# Mutating a minibinder against a ribonuclease P protein

The starting design was a 75-residue minibinder with three helices, modelled against the protein component of ribonuclease P from Porphyromonas.

Target sequence: MLRHTLGKEERIYLRSELQQLFASRGSFVCYPFRVIYHQLTRQEEHLKMMVSVPKRRLKRAVDRNRIKRLTREAFRLHKEELLDHLPAEHTLLIGYIYVGEGVKGHKSVTRGVTEALTKLSKLYDEGAQVD

Starting binder sequence: QPESEEFSEAVANAKVDLAFDLGLDVDLPPEYREPSKKKYSKAEKEAAVRFMLLIFGDSPEMEREVRAALAKYVQ

Co-folded model of the target and the binder:
Amino acid sequence: MLRHTLGKEERIYLRSELQQLFASRGSFVCYPFRVIYHQLTRQEEHLKMMVSVPKRRLKRAVDRNRIKRLTREAFRLHKEELLDHLPAEHTLLIGYIYVGEGVKGHKSVTRGVTEALTKLSKLYDEGAQVD
Amino acid sequence: QPESEEFSEAVANAKVDLAFDLGLDVDLPPEYREPSKKKYSKAEKEAAVRFMLLIFGDSPEMEREVRAALAKYVQ
Repeated sequence: MLRHTLGKEERIYLRSELQQLFASRGSFVCYPFRVIYHQLTRQEEHLKMMVSVPKRRLKRAVDRNRIKRLTREAFRLHKEELLDHLPAEHTLLIGYIYVGEGVKGHKSVTRGVTEALTKLSKLYDEGAQVD
Repeated sequence: QPESEEFSEAVANAKVDLAFDLGLDVDLPPEYREPSKKKYSKAEKEAAVRFMLLIFGDSPEMEREVRAALAKYVQ
């Protein structure tokens, strides 16, 4: 387990990976995010994420980049809460899509990120279909 | 044989094209953000529209914006 690092392998950075994430069949809200996810047969990484801050939500690039940085930081620090629950045969893709009104701060972003991780962990613990 | 929700590369590509047209701000290399020159079937376009409403919010205003962006793929 990486020491709270978020390497390039754990971030979605290929178009094909985004396409796979967009096979998601549903979403849920952990404000200030709408969260989508998609399970794959195990890839090299157990877990991969992306964050998107649509331009309609925040017009200034500096504000969008702040939200992205806060989201990646929160994910890096808390991802083990989900990793410990993922079956070895799966890889989970997660998308955090910002739906906040205005520029939310560190506390709000962290809460949304961690609530999503907890909710996904519970889905695996309950044996529910993640697809 | 039961029906399954299989991954469709055409639908997935349409979703990504439309998402970028709608200003999805994702950290991908610029070459992955260019619109494709592909044409999509009516069914593929409708699947992409429904997904955009899922991720951006299902409202009449959002639907109008999504469908306006989609118009470039009918040529």

The binder's first helix lay against target R15, L18, Q19 and F22. The following loop ran past target M50 and S52, with binder D25 and D27 forming salt bridges to basic side chains. The second helix reached target R34, I36 and I97, and the third touched target R56.

All structures and binding outcomes here were computed, and none was measured. Each variant was compared with its parent, the best design up to that point. Mutations always refer to the binder, and target residues are marked as such.

## L22A and Y32F

The modelled interface deteriorated. Position 22, in the first helix, had no stable target contact as leucine or alanine. In the loop, F32 still leaned on target L14 but lost the tyrosine's packing and backbone hydrogen bond with target R15. That loss may have mattered, although E34 gained a backbone bond to the same arginine.

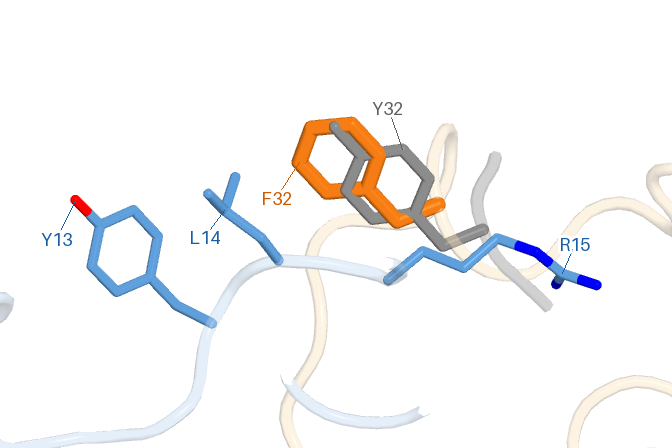
Y32F beside target Y13, L14 and R15, with the old side chain gray, the new one orange and target residues blue. Throughout, dashed lines are the polar contacts of just the one model drawn; the text follows the consensus of the predictions, so the two can differ.

## L28Q and Y32I

This pair was predicted to weaken binding greatly. Loop residue L28 had rested on target Y13 and L18, whereas glutamine found no lasting partner, plausibly because a polar amide suits that hydrophobic patch poorly. I32 packed against target L14 and R15 but lacked the backbone hydrogen bond.

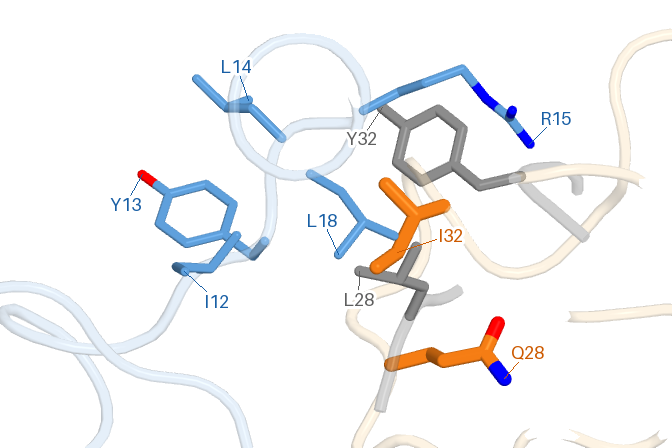
Y32I and L28Q near target I12, Y13, L14, R15 and L18.

## F7S and K15L

With these first-helix mutations, the modelled interface deteriorated sharply. Serine gave up F7's contact with target A23. L15 still touched target F22, but a hydrocarbon side chain cannot replace lysine's hydrogen bond to that residue's backbone. New backbone bonds from L24 to target S52 and V53 evidently did not compensate.

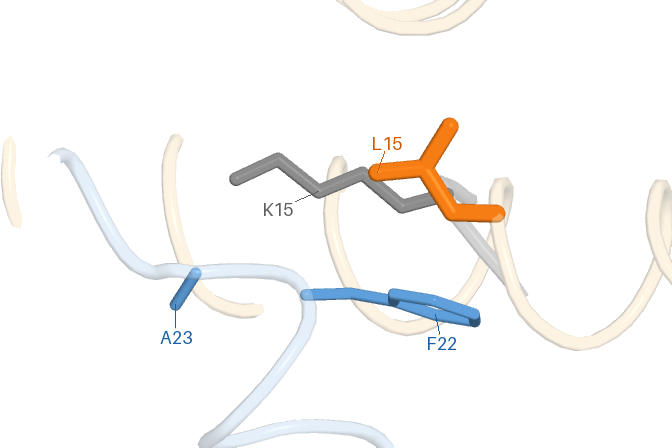
K15L beside target F22 and A23.

## D25G and L54E

The modelled interface improved, and this variant became the parent. Glycine surrendered the loop's salt bridges from position 25 to target R64 and K68, keeping a backbone bond to the latter. Neighboring L24 gained backbone bonds to target S52 and V53 and packed against target P54, so glycine's flexibility may have helped the loop settle.

In the second helix, E54 lost leucine's packing on target G26 and S27 but kept the backbone bond to target R34. Neither mutation was tested alone.

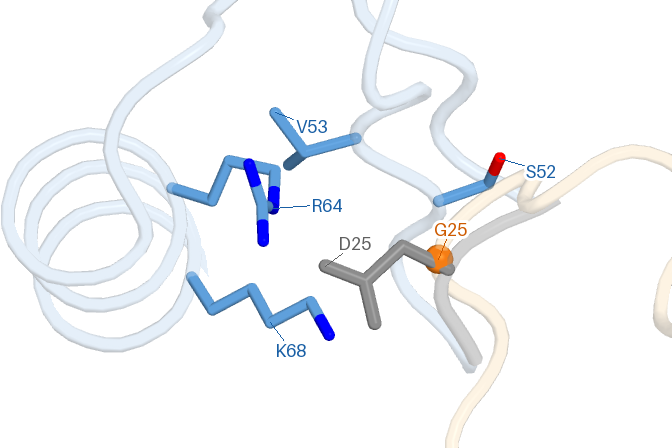
D25G among target S52, V53, R64 and K68.

## Y32E, I55V and V66L

Together these were predicted to strengthen binding, and all three were carried forward. E32 stayed against target L14 and hydrogen-bonded to the backbone of target R15, a natural role for a carboxylate. In the second helix, the smaller V55 kept contact with target I36 and I97 and took over from E54 the backbone bond to target R34.

Position 66, in the third helix, made no consistent target contact either way. Elsewhere, D58 gained a salt bridge to target R57, and L22 a backbone bond to target R56.

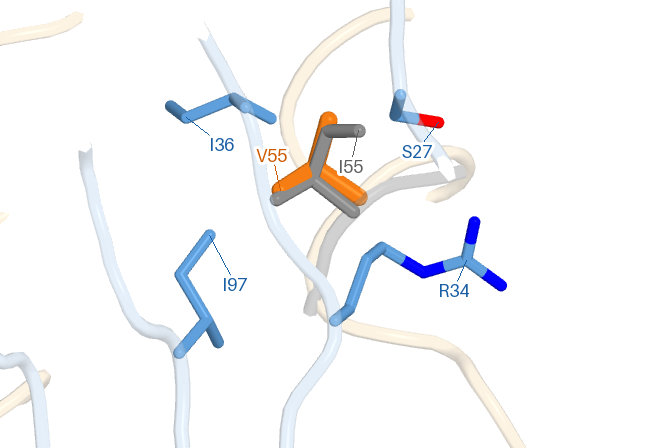
I55V near target S27, R34, I36 and I97.

## N13S and V26I

The modelled interface improved, making this the new parent. In the first helix, S13 kept its backbone bond to target R15, while its side-chain hydrogen bond went to that arginine instead of target Q19. In the loop, isoleucine's extra carbon extended the packing from target L18 and M50 to S52, perhaps filling the space better. F20 also regained contact with target L18.

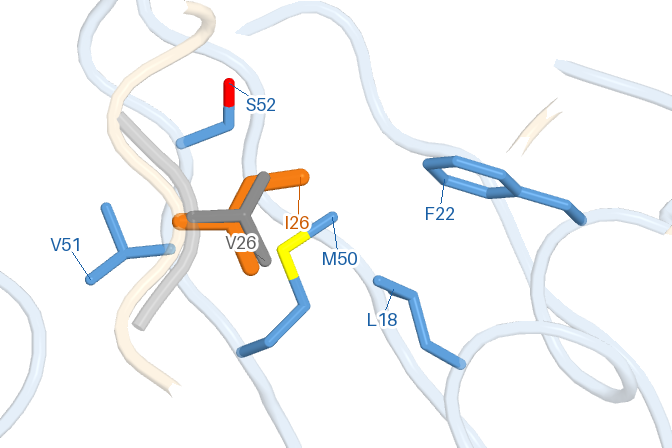
V26I among target L18, F22, M50, V51 and S52.

## E9Y and E34L

Predicted binding was essentially unchanged, so the parent was kept. Position 9, in the first helix, only grazed target Q19 as either residue. Loop position 34 bonded to target R15 through its backbone, which leucine could do as well as glutamate.

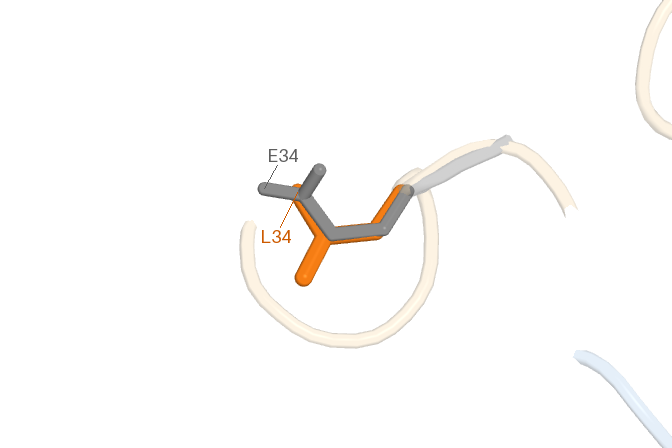
E34L, with no target residue close enough to be drawn.

## L22K and E65S

The modelled interface deteriorated severely, leaving no reliable binding pose. In the parent, both positions had engaged target R56: L22 through its backbone, and third-helix E65 through a salt bridge. Adding a positive charge and removing a negative one near an arginine was probably unfavorable.

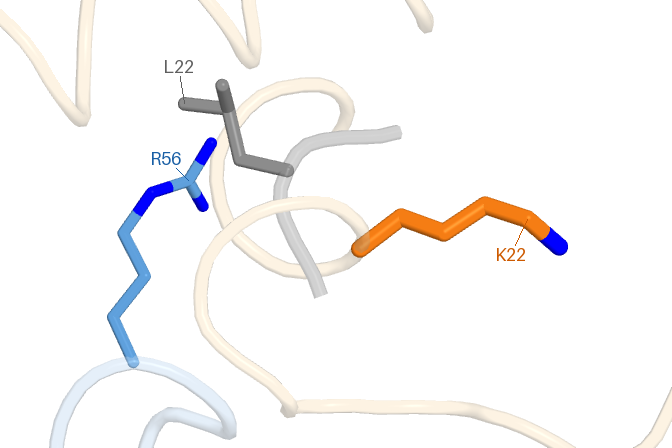
L22K near target R56, with the variant laid onto the parent's pose.

## D17N, E32Q and M62L

A large weakening of binding was predicted, and the pose shifted. In the first helix, N17 reduced a salt bridge with target R15 to a neutral hydrogen bond. Q32 retained its bond to that arginine's backbone, while L62 in the third helix hardly reached target R56, where methionine had packed. Losing two negative charges near target R15 may have contributed.

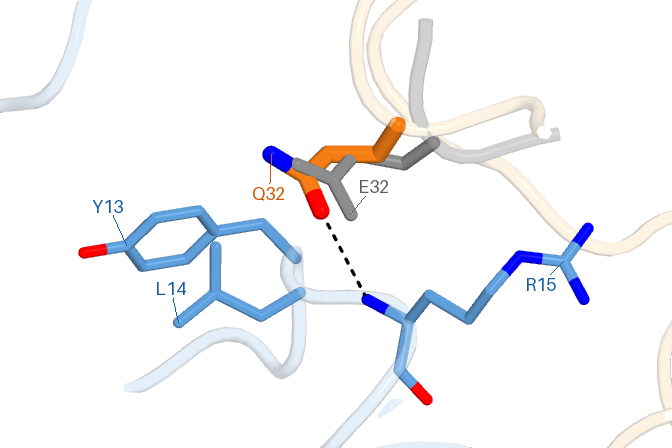
E32Q beside target Y13, L14 and R15.

## S13F and E32N

These mutations were predicted to weaken binding. F13 packed against target Q19 but could not supply serine's side-chain hydrogen bond to target R15. The shorter N32 bonded to the backbone of target Y13, leaving target L14 and R15. Both changes thus removed a polar link to the same arginine.

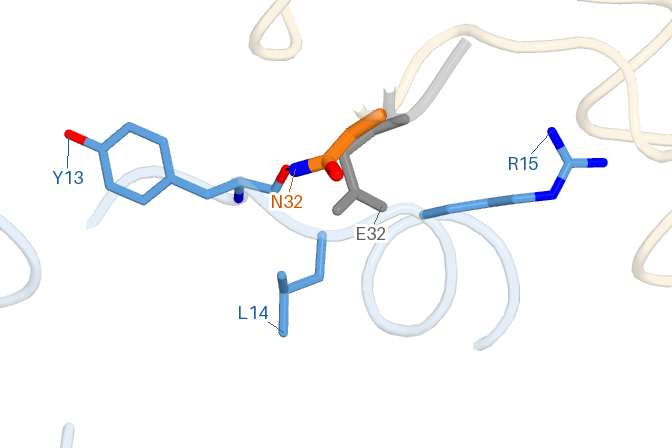
E32N beside target Y13, L14 and R15.

## E9D, F51D and L66V

The modelled interface deteriorated so far that no pose could be trusted. Positions 9 and 66 had contributed little direct contact, but second-helix F51 had packed against target F22. Placing a carboxylate against that aromatic ring is the likeliest cause, though it was not isolated.

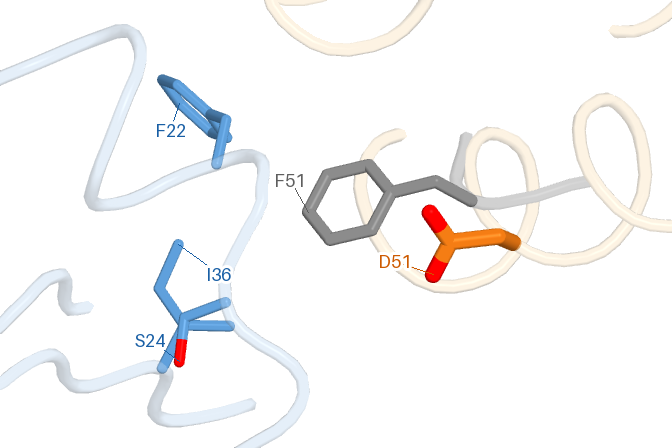
F51D near target F22, S24 and I36.

## K15F, D17E and G25N

Binding was predicted to weaken markedly. F15 lost lysine's hydrogen bond to the backbone of target F22, and E17, despite keeping its charge, scarcely touched target R15. N25 gained contacts with target R64 and K68 but lost glycine's backbone bond to target V53. The added contacts apparently did not repay these losses.

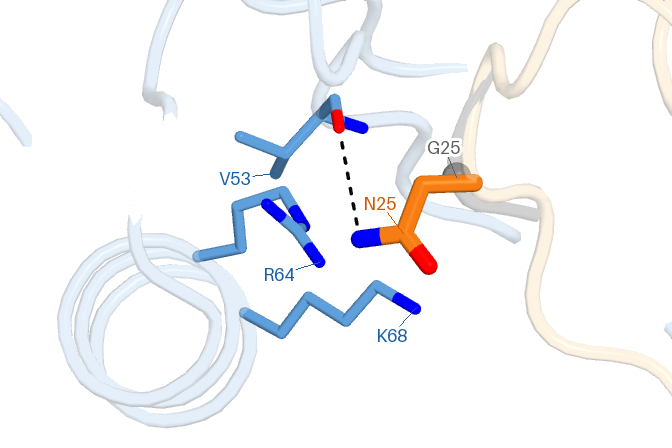
G25N among target V53, R64 and K68.

## L24E and E32A

Here the modelled interface deteriorated greatly. In the loop, E24 formed a salt bridge with target R56 but lost the backbone pairing with target V53. A32 lost glutamate's packing on target L14 and its bond to the backbone of target R15. A new charge pair did not guarantee a better design.

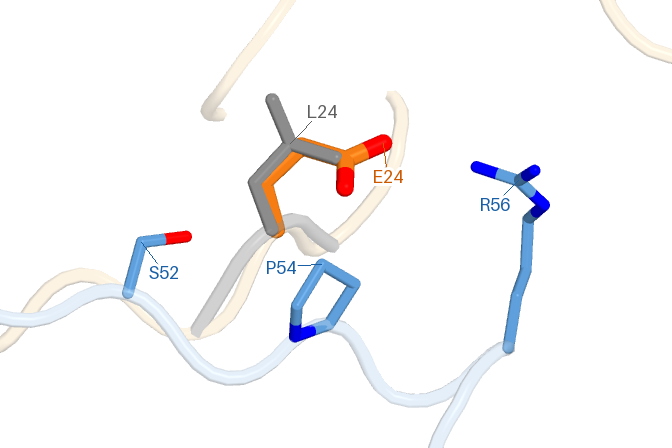
L24E near target S52, P54 and R56.

## L24I, M62Y and A69V

Predicted binding weakened drastically, with no dependable pose. L24 had lain along target S52, V53 and P54, while third-helix M62 had packed on target R56 and A69 had brushed it. Branching near the backbone at 24 or extra bulk at 62 and 69 could have crowded this region, but no contacts were available to confirm it.

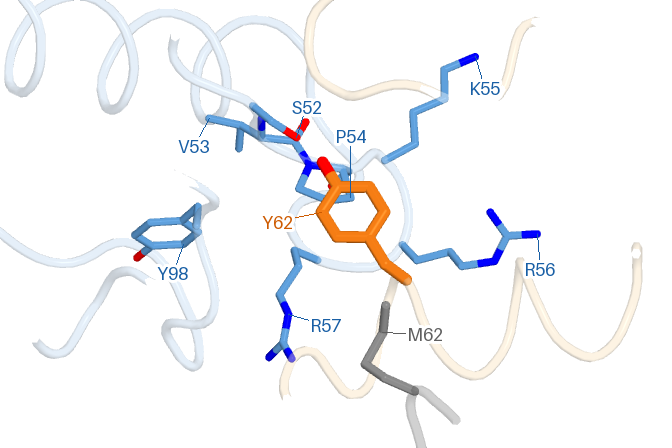
M62Y near target S52, V53, P54, K55, R56, R57 and Y98, with the variant laid onto the parent's pose.

## I26V, E32Y and V55I

Restoring these three starting residues was predicted to weaken binding. V26 no longer reached target S52, and Y32 lacked glutamate's bond to the backbone of target R15. I55 added packing on target R34, without an overall benefit. The result supported the parent's residues as a group.

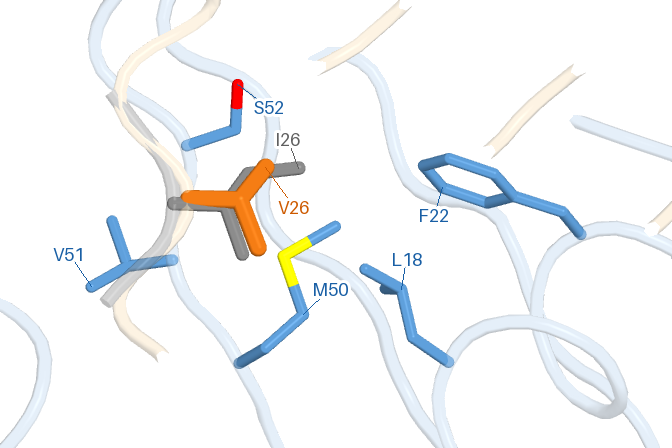
I26V among target L18, F22, M50, V51 and S52.

## D17T, E34D and D58F

The modelled interface deteriorated badly, and no credible pose emerged. T17 lacked the charge that had paired with target R15, and loop residue F58 lacked the one that had paired with target R57. These losses seem more telling than E34D, since position 34 had bonded through its backbone and tolerated leucine.

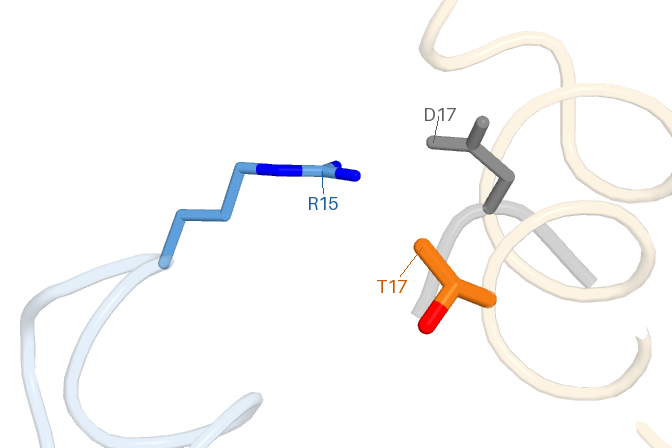
D17T near target R15, with the variant laid onto the parent's pose.

## V16S, E32L and M52A

This combination was predicted to weaken binding severely and could not be placed with confidence. V16 had sat in the first helix among target R15, L18, Q19 and F22, and second-helix M52 had also covered target F22. Serine and alanine probably left this patch underfilled, while L32 had no side-chain hydrogen-bonding group.

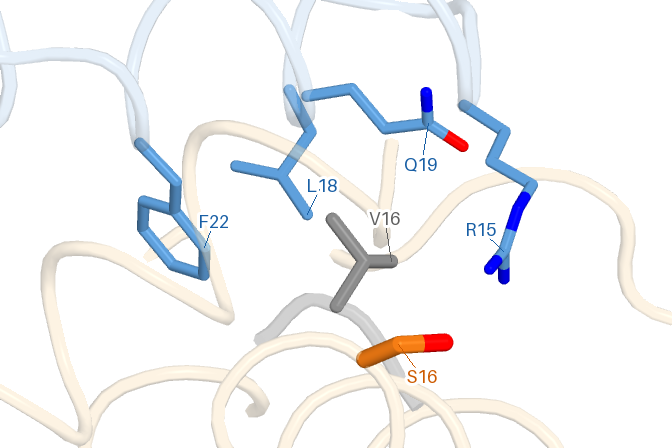
V16S among target R15, L18, Q19 and F22, with the variant laid onto the parent's pose.

## K15H, E32M and F51L

The modelled interface deteriorated substantially. H15 touched target F22 without lysine's hydrogen bond, and L51 fell away from that ring. M32 packed along target Y13, L14 and R15 but made no hydrogen bond there. Broader packing at 32 did not appear to offset the lost interactions.

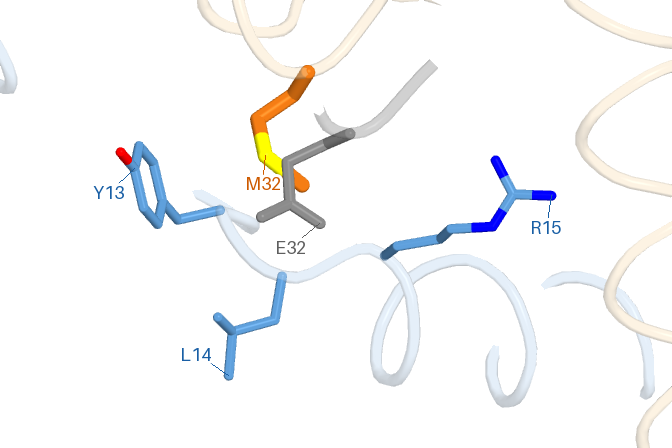
E32M beside target Y13, L14 and R15.

## G25L and V55I

Weaker binding was predicted. L25 only skimmed target S52 and lost glycine's backbone bonds to target V53 and K68, while L24 also lost its pairing with target V53. I55 traded its backbone bond to target R34 for packing. The loop's losses suggest that a side chain at 25 hindered close backbone approach.

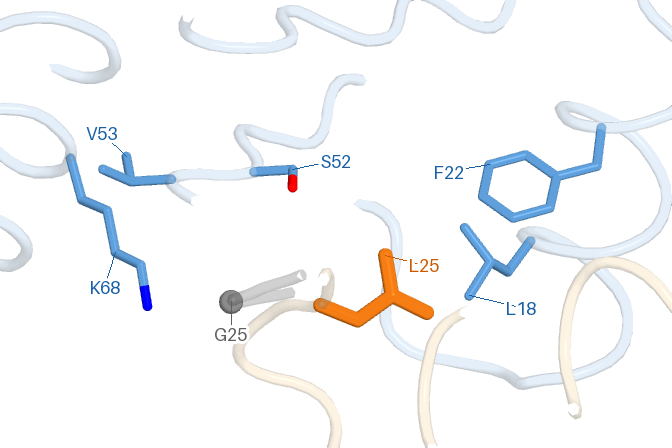
G25L near target L18, F22, S52, V53 and K68.

## The best design and what the target favors

The best design carried N13S, D25G, V26I, Y32E, L54E, I55V and V66L. Its modelled interface was confidently placed and greatly improved over the start.

Final binder sequence: QPESEEFSEAVASAKVDLAFDLGLGIDLPPEEREPSKKKYSKAEKEAAVRFMLEVFGDSPEMERELRAALAKYVQ

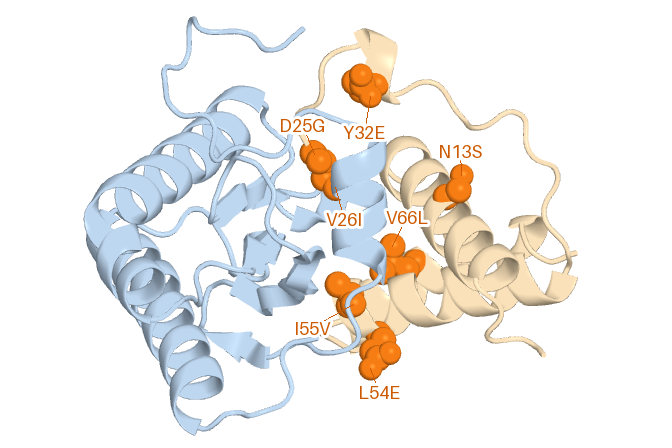
The whole final complex, with the target pale blue, the binder pale orange and side chains that differ from the start as orange spheres.

Because mutations came in groups, preferences at single positions remain inferences. The predictions favor hydrophobic cover for target L18 and F22, supplied by binder V16, F20, I26, L28, F51 and M52, with K15 bonding to the backbone of target F22. They also favor L24 and a side-chain-free G25 pairing with the backbone of target V53, and a compact V55 against target I36.

Around this core, the predictions favor precisely placed polar groups. Binder S13, D17 and E32 engaged target R15, while D27 paired with target K68 and R72, D58 with target R57, and E65 with target R56. Binder positions 9 and 34 appeared more tolerant.

The changes to avoid, by these predictions, are small or polar residues in the hydrophobic patch, added bulk at binder position 25, and lost acids or added positive charge beside target R15, R56 and R57. Extra salt bridges appeared a poor trade when they came at the expense of the loop's backbone pairing.